Designing a minibinder for a Streptomyces acyl carrier protein

Target, acyl carrier protein from Streptomyces: MKAEYGNEADRTAALIEIWREVLGPQHLDEDSDLFEAGGASMHVLEIVGRVSEVMDVNVRLRQIFEYSTPKSLSVFLGASQLQSER

Starting binder: MSREEKIEKIMKKFKVSDKLEPIYLLASKLIEEMEEEDDELSEEIYDAIEDFADVRIEKYENGEIDEEEIDRLIKDFDRRMIEIVKRYRRQ

Every structure and binding effect described here is computed rather than measured.

1. Keep, cut or indifferent: what's the call on D39P in the binder? Result: keep; predicted binding improves. Neither aspartate nor proline at this helix 3 position makes steady contact with the target, though binder Met34 now rests against target Arg62. Proline may help indirectly by stiffening the local backbone. This candidate becomes the running best.

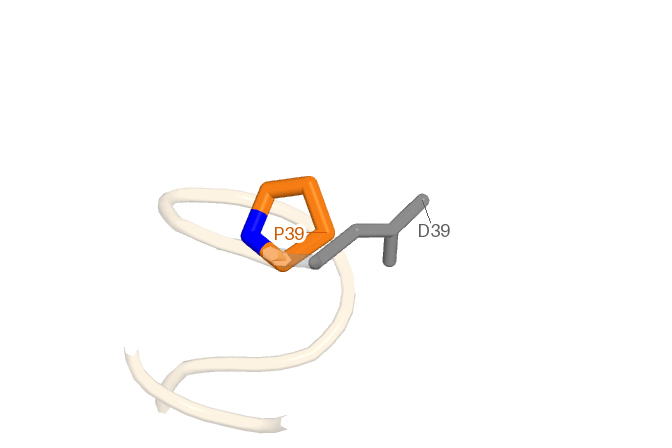
D39P, with no target residue near enough to draw; close-ups show old side chains in gray, new ones in orange and target residues in blue. The close-ups each come from a single predicted structure, whose polar contacts are dashed; some don't hold up in repeat predictions, and the text doesn't count them.

2. What's the binding verdict on K86R? Result: unfavorable, with much weaker predicted binding. On helix 4, arginine keeps lysine's contact with target Phe35, adds a salt bridge to target Asp33, and hydrogen-bonds to the target's Ser68 and Phe65 backbone. These apparent gains don't explain the decline, and lysine stays.

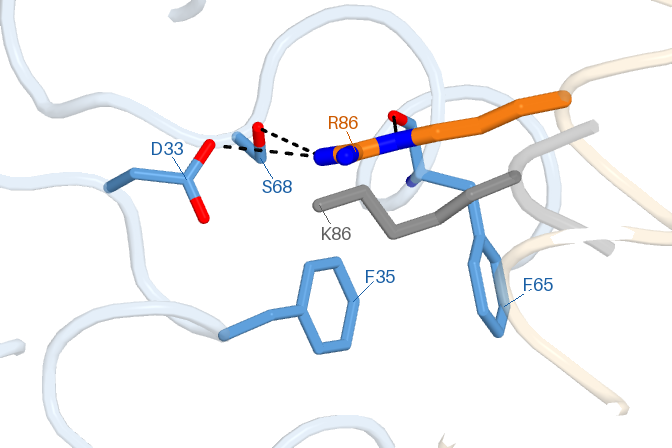
K86R beside target Asp33, Phe35, Phe65 and Ser68.

3. What would you expect V85I to do to binding? Result: it is predicted to weaken it greatly. Both side chains reach from helix 4 to target Phe65. Isoleucine's extra carbon may crowd a snug fit, though the contacts show no difference.

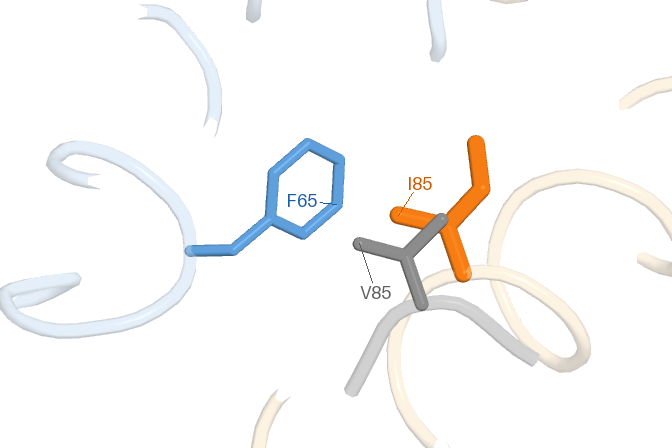
V85I beside target Phe65.

4. Is binding worse or better with L26K, K29R and L30Q? Result: far worse in the model, with no reliable placement of the binder. In the running best, all three helix 2 residues touch target Leu61, and both leucines meet target Phe65. Putting polar groups against this greasy patch is a likely cause, although no replacement is isolated.

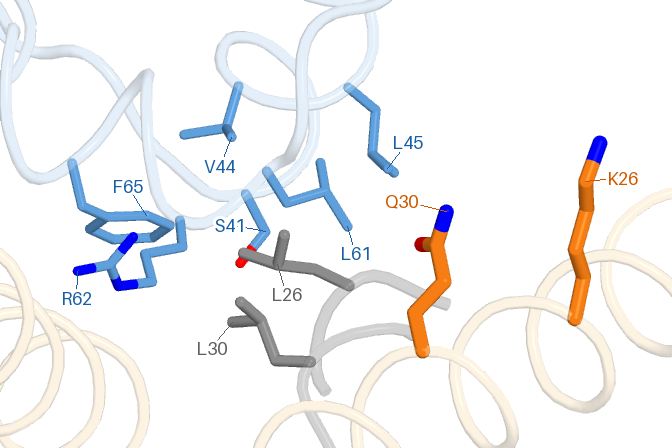
L26K and L30Q overlaid on the earlier pose, with target Ser41, Val44, Leu45, Leu61, Arg62 and Phe65.

5. Is M34L a keep, a cut or a toss-up? Result: keep; computed binding improves. Leucine lies against target Arg62 from helix 2, as methionine did. The binder's Tyr88 backbone gains a hydrogen bond to that arginine, while its Glu33 backbone loses one to target Arg60. Leucine, perhaps helped by its lower flexibility, joins the running best.

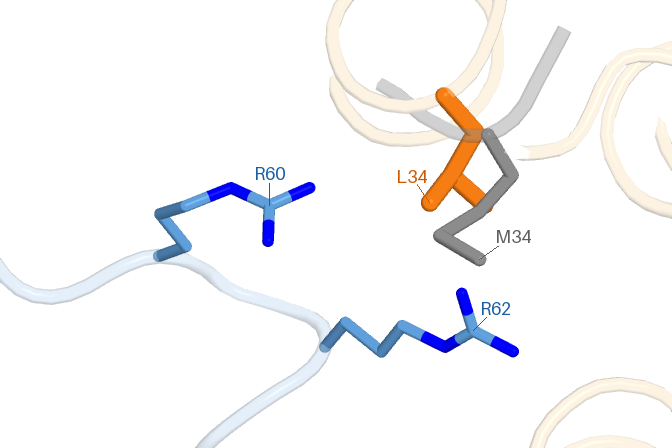
M34L beside target Arg60 and Arg62.

6. What's the verdict on K29G, K86R and R89M together? Result: favorable, with stronger predicted binding. Binder Gly29 nearly lets go of target Leu61, and binder Arg86 pairs with target Asp33 while touching target Phe35 and Phe65. On helix 4, binder Met89 spreads across target Arg62, Phe65 and Glu66, where arginine reached only Glu66. Binder Asp38 loses its salt bridge to target Arg62. Since K86R alone fared badly, the broader methionine packing is a plausible but unproven explanation. All three replacements carry forward.

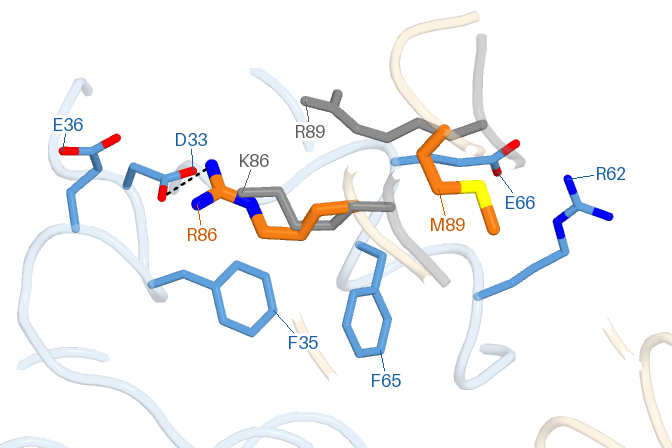
K86R and R89M with target Asp33, Phe35, Glu36, Arg62, Phe65 and Glu66.

7. What, if anything, should E33D do to binding strength? Result: the model expects a sharp drop. Binder Glu33, on helix 2, forms a salt bridge with target Arg60 and hydrogen-bonds to the backbone of target Leu61 and Arg62. Aspartate keeps both arginine interactions but loses Leu61, suggesting that reach matters even when charge is preserved.

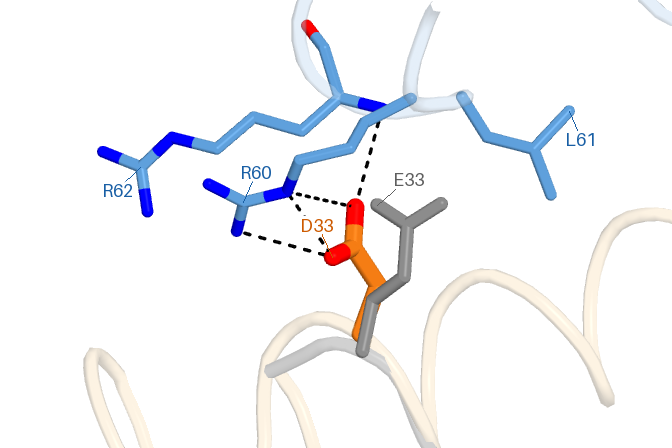
E33D beside target Arg60, Leu61 and Arg62.

8. Is binding to the target worse or better with D38W, D78T and I82T? Result: much worse, by prediction. In the binder's loop, Asp38 grazed target Arg62, and tryptophan finds no steady partner. On the binder's helix 4, Thr78 retains hydrogen bonding to target Ser41 without aspartate's charge, while Thr82 loses isoleucine's contact with target Ala40. Any of these could contribute.

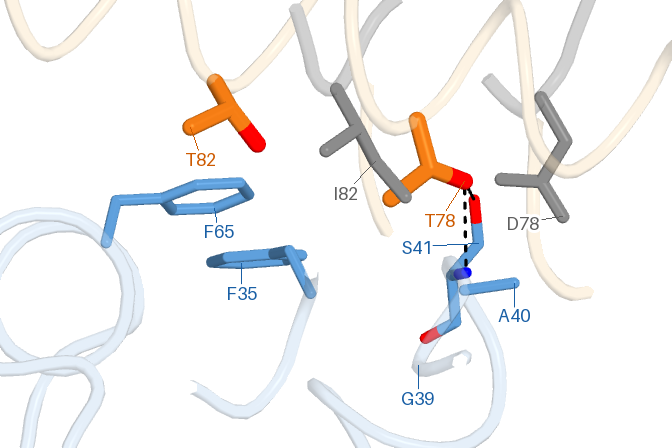
D78T and I82T with target Phe35, Gly39, Ala40, Ser41 and Phe65.

9. Keep, cut or indifferent for P22I, E37D and I57A? Result: cut; modelled binding worsens greatly. On the binder's helix 2, Ile22 meets target Ser41 and Met42 as proline did, but Asp37 pairs only with target Arg60, whereas glutamate also reached Arg62. Binder position 57, on helix 3, has no steady target contact either way. The lost salt bridge or a disturbed binder fold could be responsible.

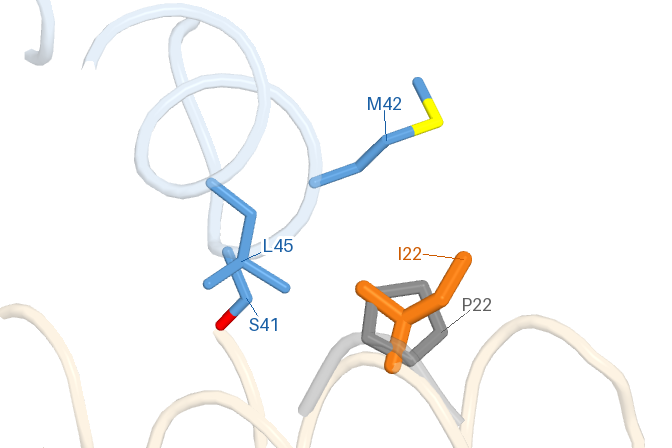
P22I beside target Ser41, Met42 and Leu45.

10. What's the binding verdict on R86E? Result: indifferent, with no real predicted change. Glutamate still touches target Phe35, but gives up target Phe65 and puts a like charge near target Asp33. The arginine salt bridge therefore seems to contribute little overall. The running best retains Arg86.

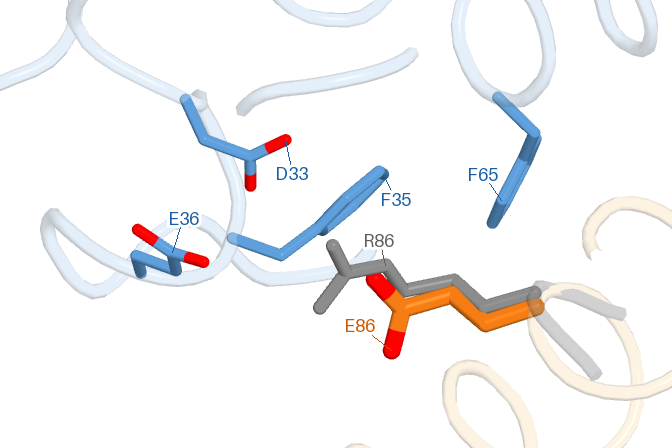
R86E beside target Asp33, Phe35, Glu36 and Phe65.

11. What would you expect from I23S, E33Q and M89Y? Result: much weaker computed binding. Binder position 23 only brushes target Ser41 in either form, and binder Tyr89 keeps methionine's partners. The binder's neutral Gln33, however, loses glutamate's salt bridge to target Arg60 and its hydrogen bond to the target Arg62 backbone. That makes it the leading suspect, though the replacements aren't separated.

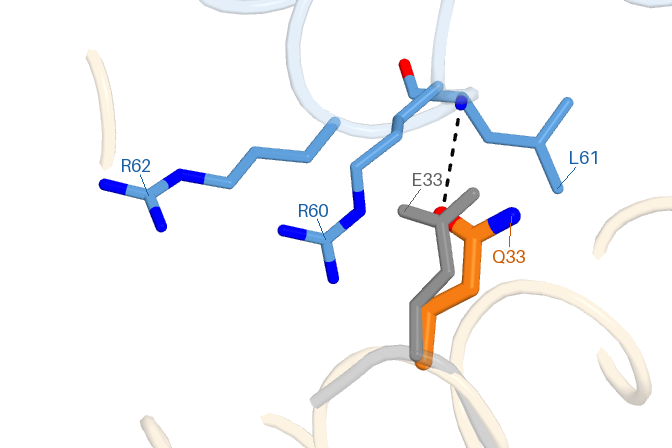
E33Q beside target Arg60, Leu61 and Arg62.

12. Is binding worse or better with L25F, G29L and V85M? Result: predicted to be far worse. Binder Phe25 still meets target Leu45, binder Met85 still meets target Phe65, and binder Leu29 restores packing against target Leu61. Meanwhile, the binder's Pro22 and Leu30 lose target Ser41 and Arg62, respectively. The combined bulk may shift how the helices sit.

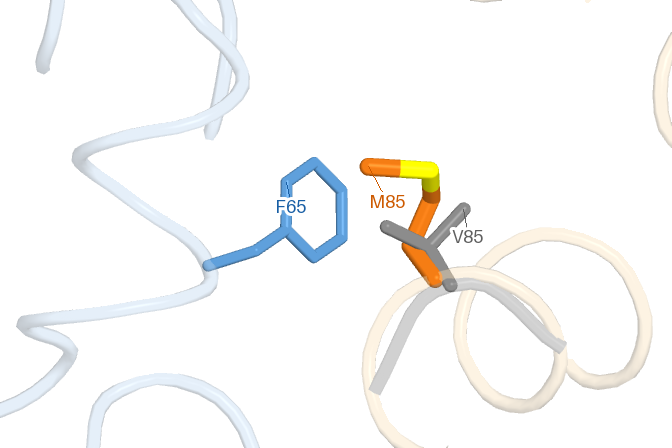
V85M beside target Phe65.

13. What's the call on P22E, E33N and R86F: keep, cut or indifferent? Result: cut; predicted binding falls steeply, and no dependable complex emerges. This candidate adds charge where proline met target Met42, shortens and neutralizes the side chain facing target Arg60, and removes the partner of target Asp33. The new contacts are unknown, so blame can't be assigned.

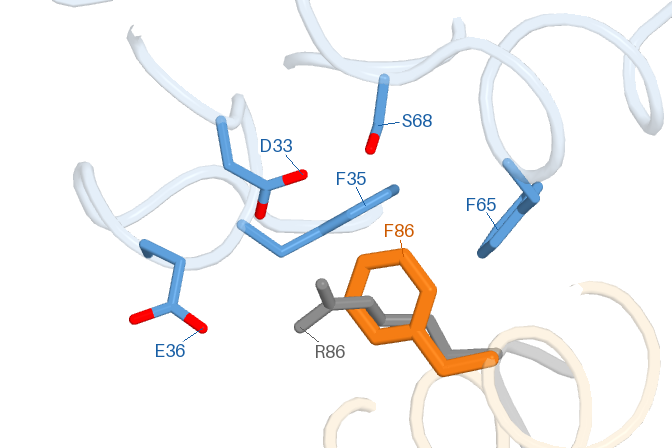
R86F overlaid on the earlier pose, with target Asp33, Phe35, Glu36, Phe65 and Ser68.

14. What's the verdict on D78N? Result: unfavorable, with much weaker predicted binding and an uncertain binding position. Binder Asp78 hydrogen-bonds to both the side chain and backbone of target Ser41, at the start of a helix. Such sites often favor a negative charge, which would fit both this result and the earlier candidate containing D78T.

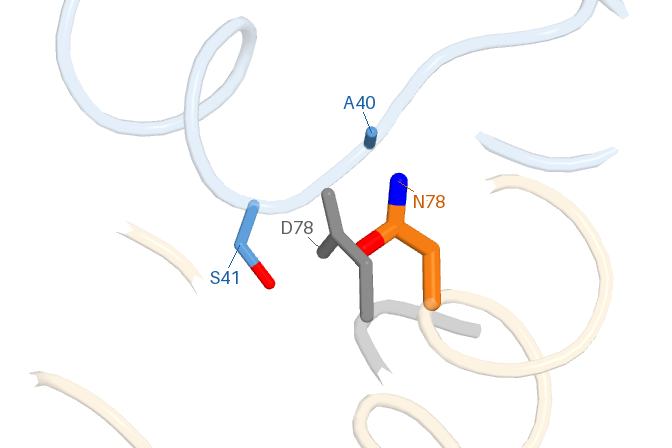
D78N beside target Ala40 and Ser41.

15. How would you expect L34I to affect binding? Result: it is computed to weaken it substantially. Leucine sits against target Arg62, while isoleucine hardly reaches it. The two are the same size, so branching closer to the backbone probably suits this spot less well.

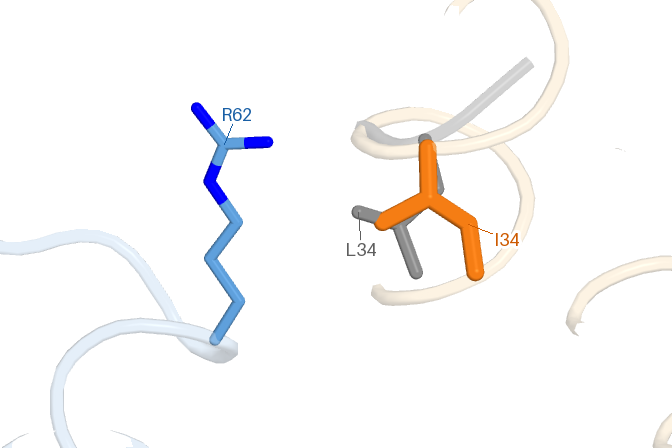
L34I beside target Arg62.

16. Better or worse with E37L, V85Y and R86F? Result: far worse predicted binding, with no trustworthy pose. Leucine cannot replace binder Glu37's salt bridges to target Arg60 and Arg62. Two new aromatic rings might also crowd target Phe35 and Phe65, but these effects can't be disentangled.

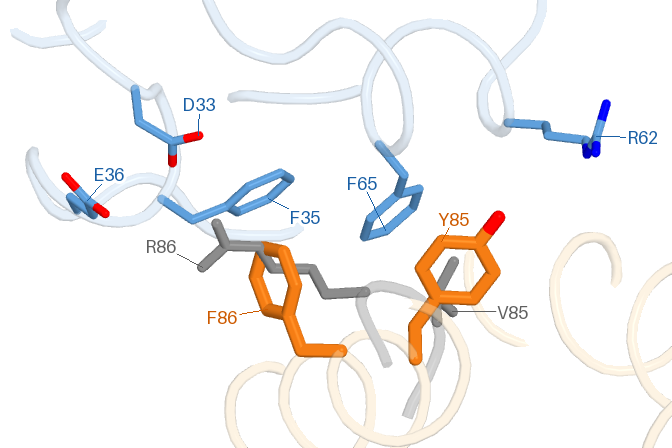
V85Y and R86F with target Asp33, Phe35, Glu36, Arg62 and Phe65.

17. Keep, cut or indifferent on L26F? Result: cut; modelled binding worsens. Binder Leu26 nestles among target Ser41, Val44, Leu61 and Phe65. Phenylalanine trades target Leu61 for Leu45, and the binder's Pro22, Leu25 and Leu30 all lose some packing. The ring may be nudging helix 2 out of place.

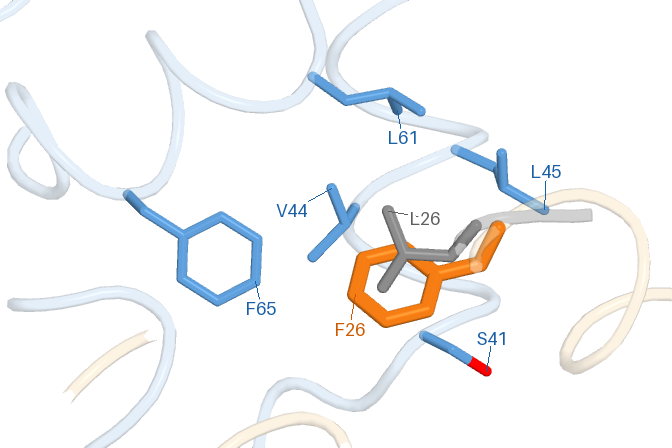
L26F among target Ser41, Val44, Leu45, Leu61 and Phe65.

18. What's the binding verdict on L25N? Result: indifferent; predicted binding is about the same. Asparagine only skims target Leu45, which leucine contacted from helix 2, and binder Pro22 loses target Ser41. Binder Leu26 picks up target Leu45, possibly compensating. The running best is unchanged.

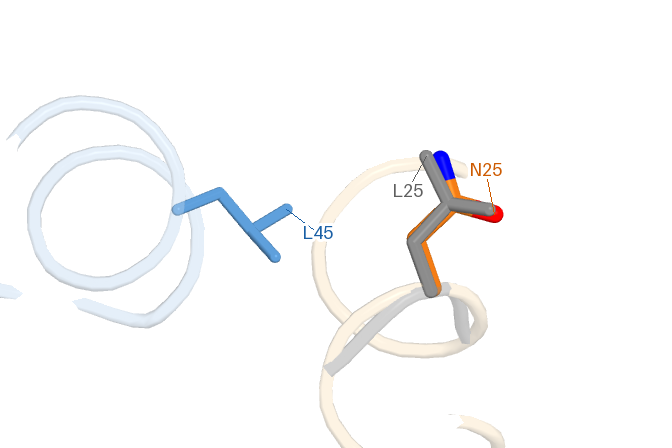
L25N beside target Leu45.

The overall best is candidate 6, carrying K29G, M34L, D39P, K86R and R89M. It has a confidently modelled interface and is predicted to bind far better than the starting binder.

Final binder: MSREEKIEKIMKKFKVSDKLEPIYLLASGLIEELEEEDPELSEEIYDAIEDFADVRIEKYENGEIDEEEIDRLIKDFDRRMIEIVRRYMRQ

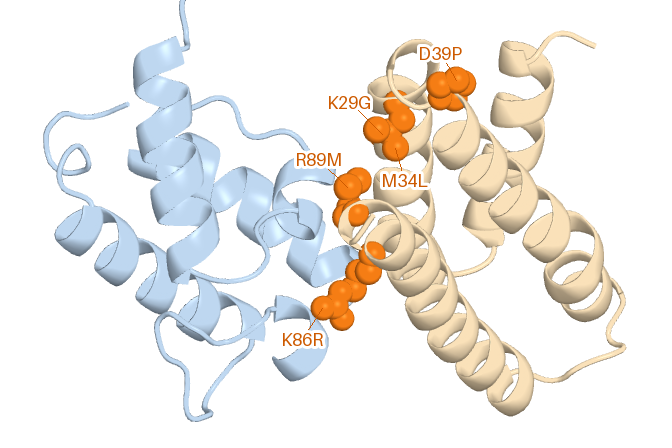
The final complex, with the target pale blue, the binder pale orange and side chains that differ from the start as orange spheres.

For this target, the predictions favor a binder that lays compact hydrophobic side chains over the target's Phe35, Leu61 and Phe65. The binder supplies Leu26 and Leu30 from helix 2, and Ile82 and Val85 from helix 4. Extra bulk at binder positions 26 and 85 is disfavored, as are the combinations that made this core polar. Against target Arg62, leucine at binder position 34 beats both methionine and isoleucine. Binder Pro39 helps without steady target contact, while Gly29 and Met89 have support only as part of a combination.

Around that core, the predictions favor well-placed acids: binder Asp78 at target Ser41, binder Glu33 at target Arg60 and the adjoining backbone, and, less certainly, binder Glu37 at target Arg60 and Arg62. Avoid neutralizing these acids or shortening the glutamates. Binder positions 25 and 86 accept some very different side chains, and a salt bridge to target Asp33 brings no clear predicted benefit.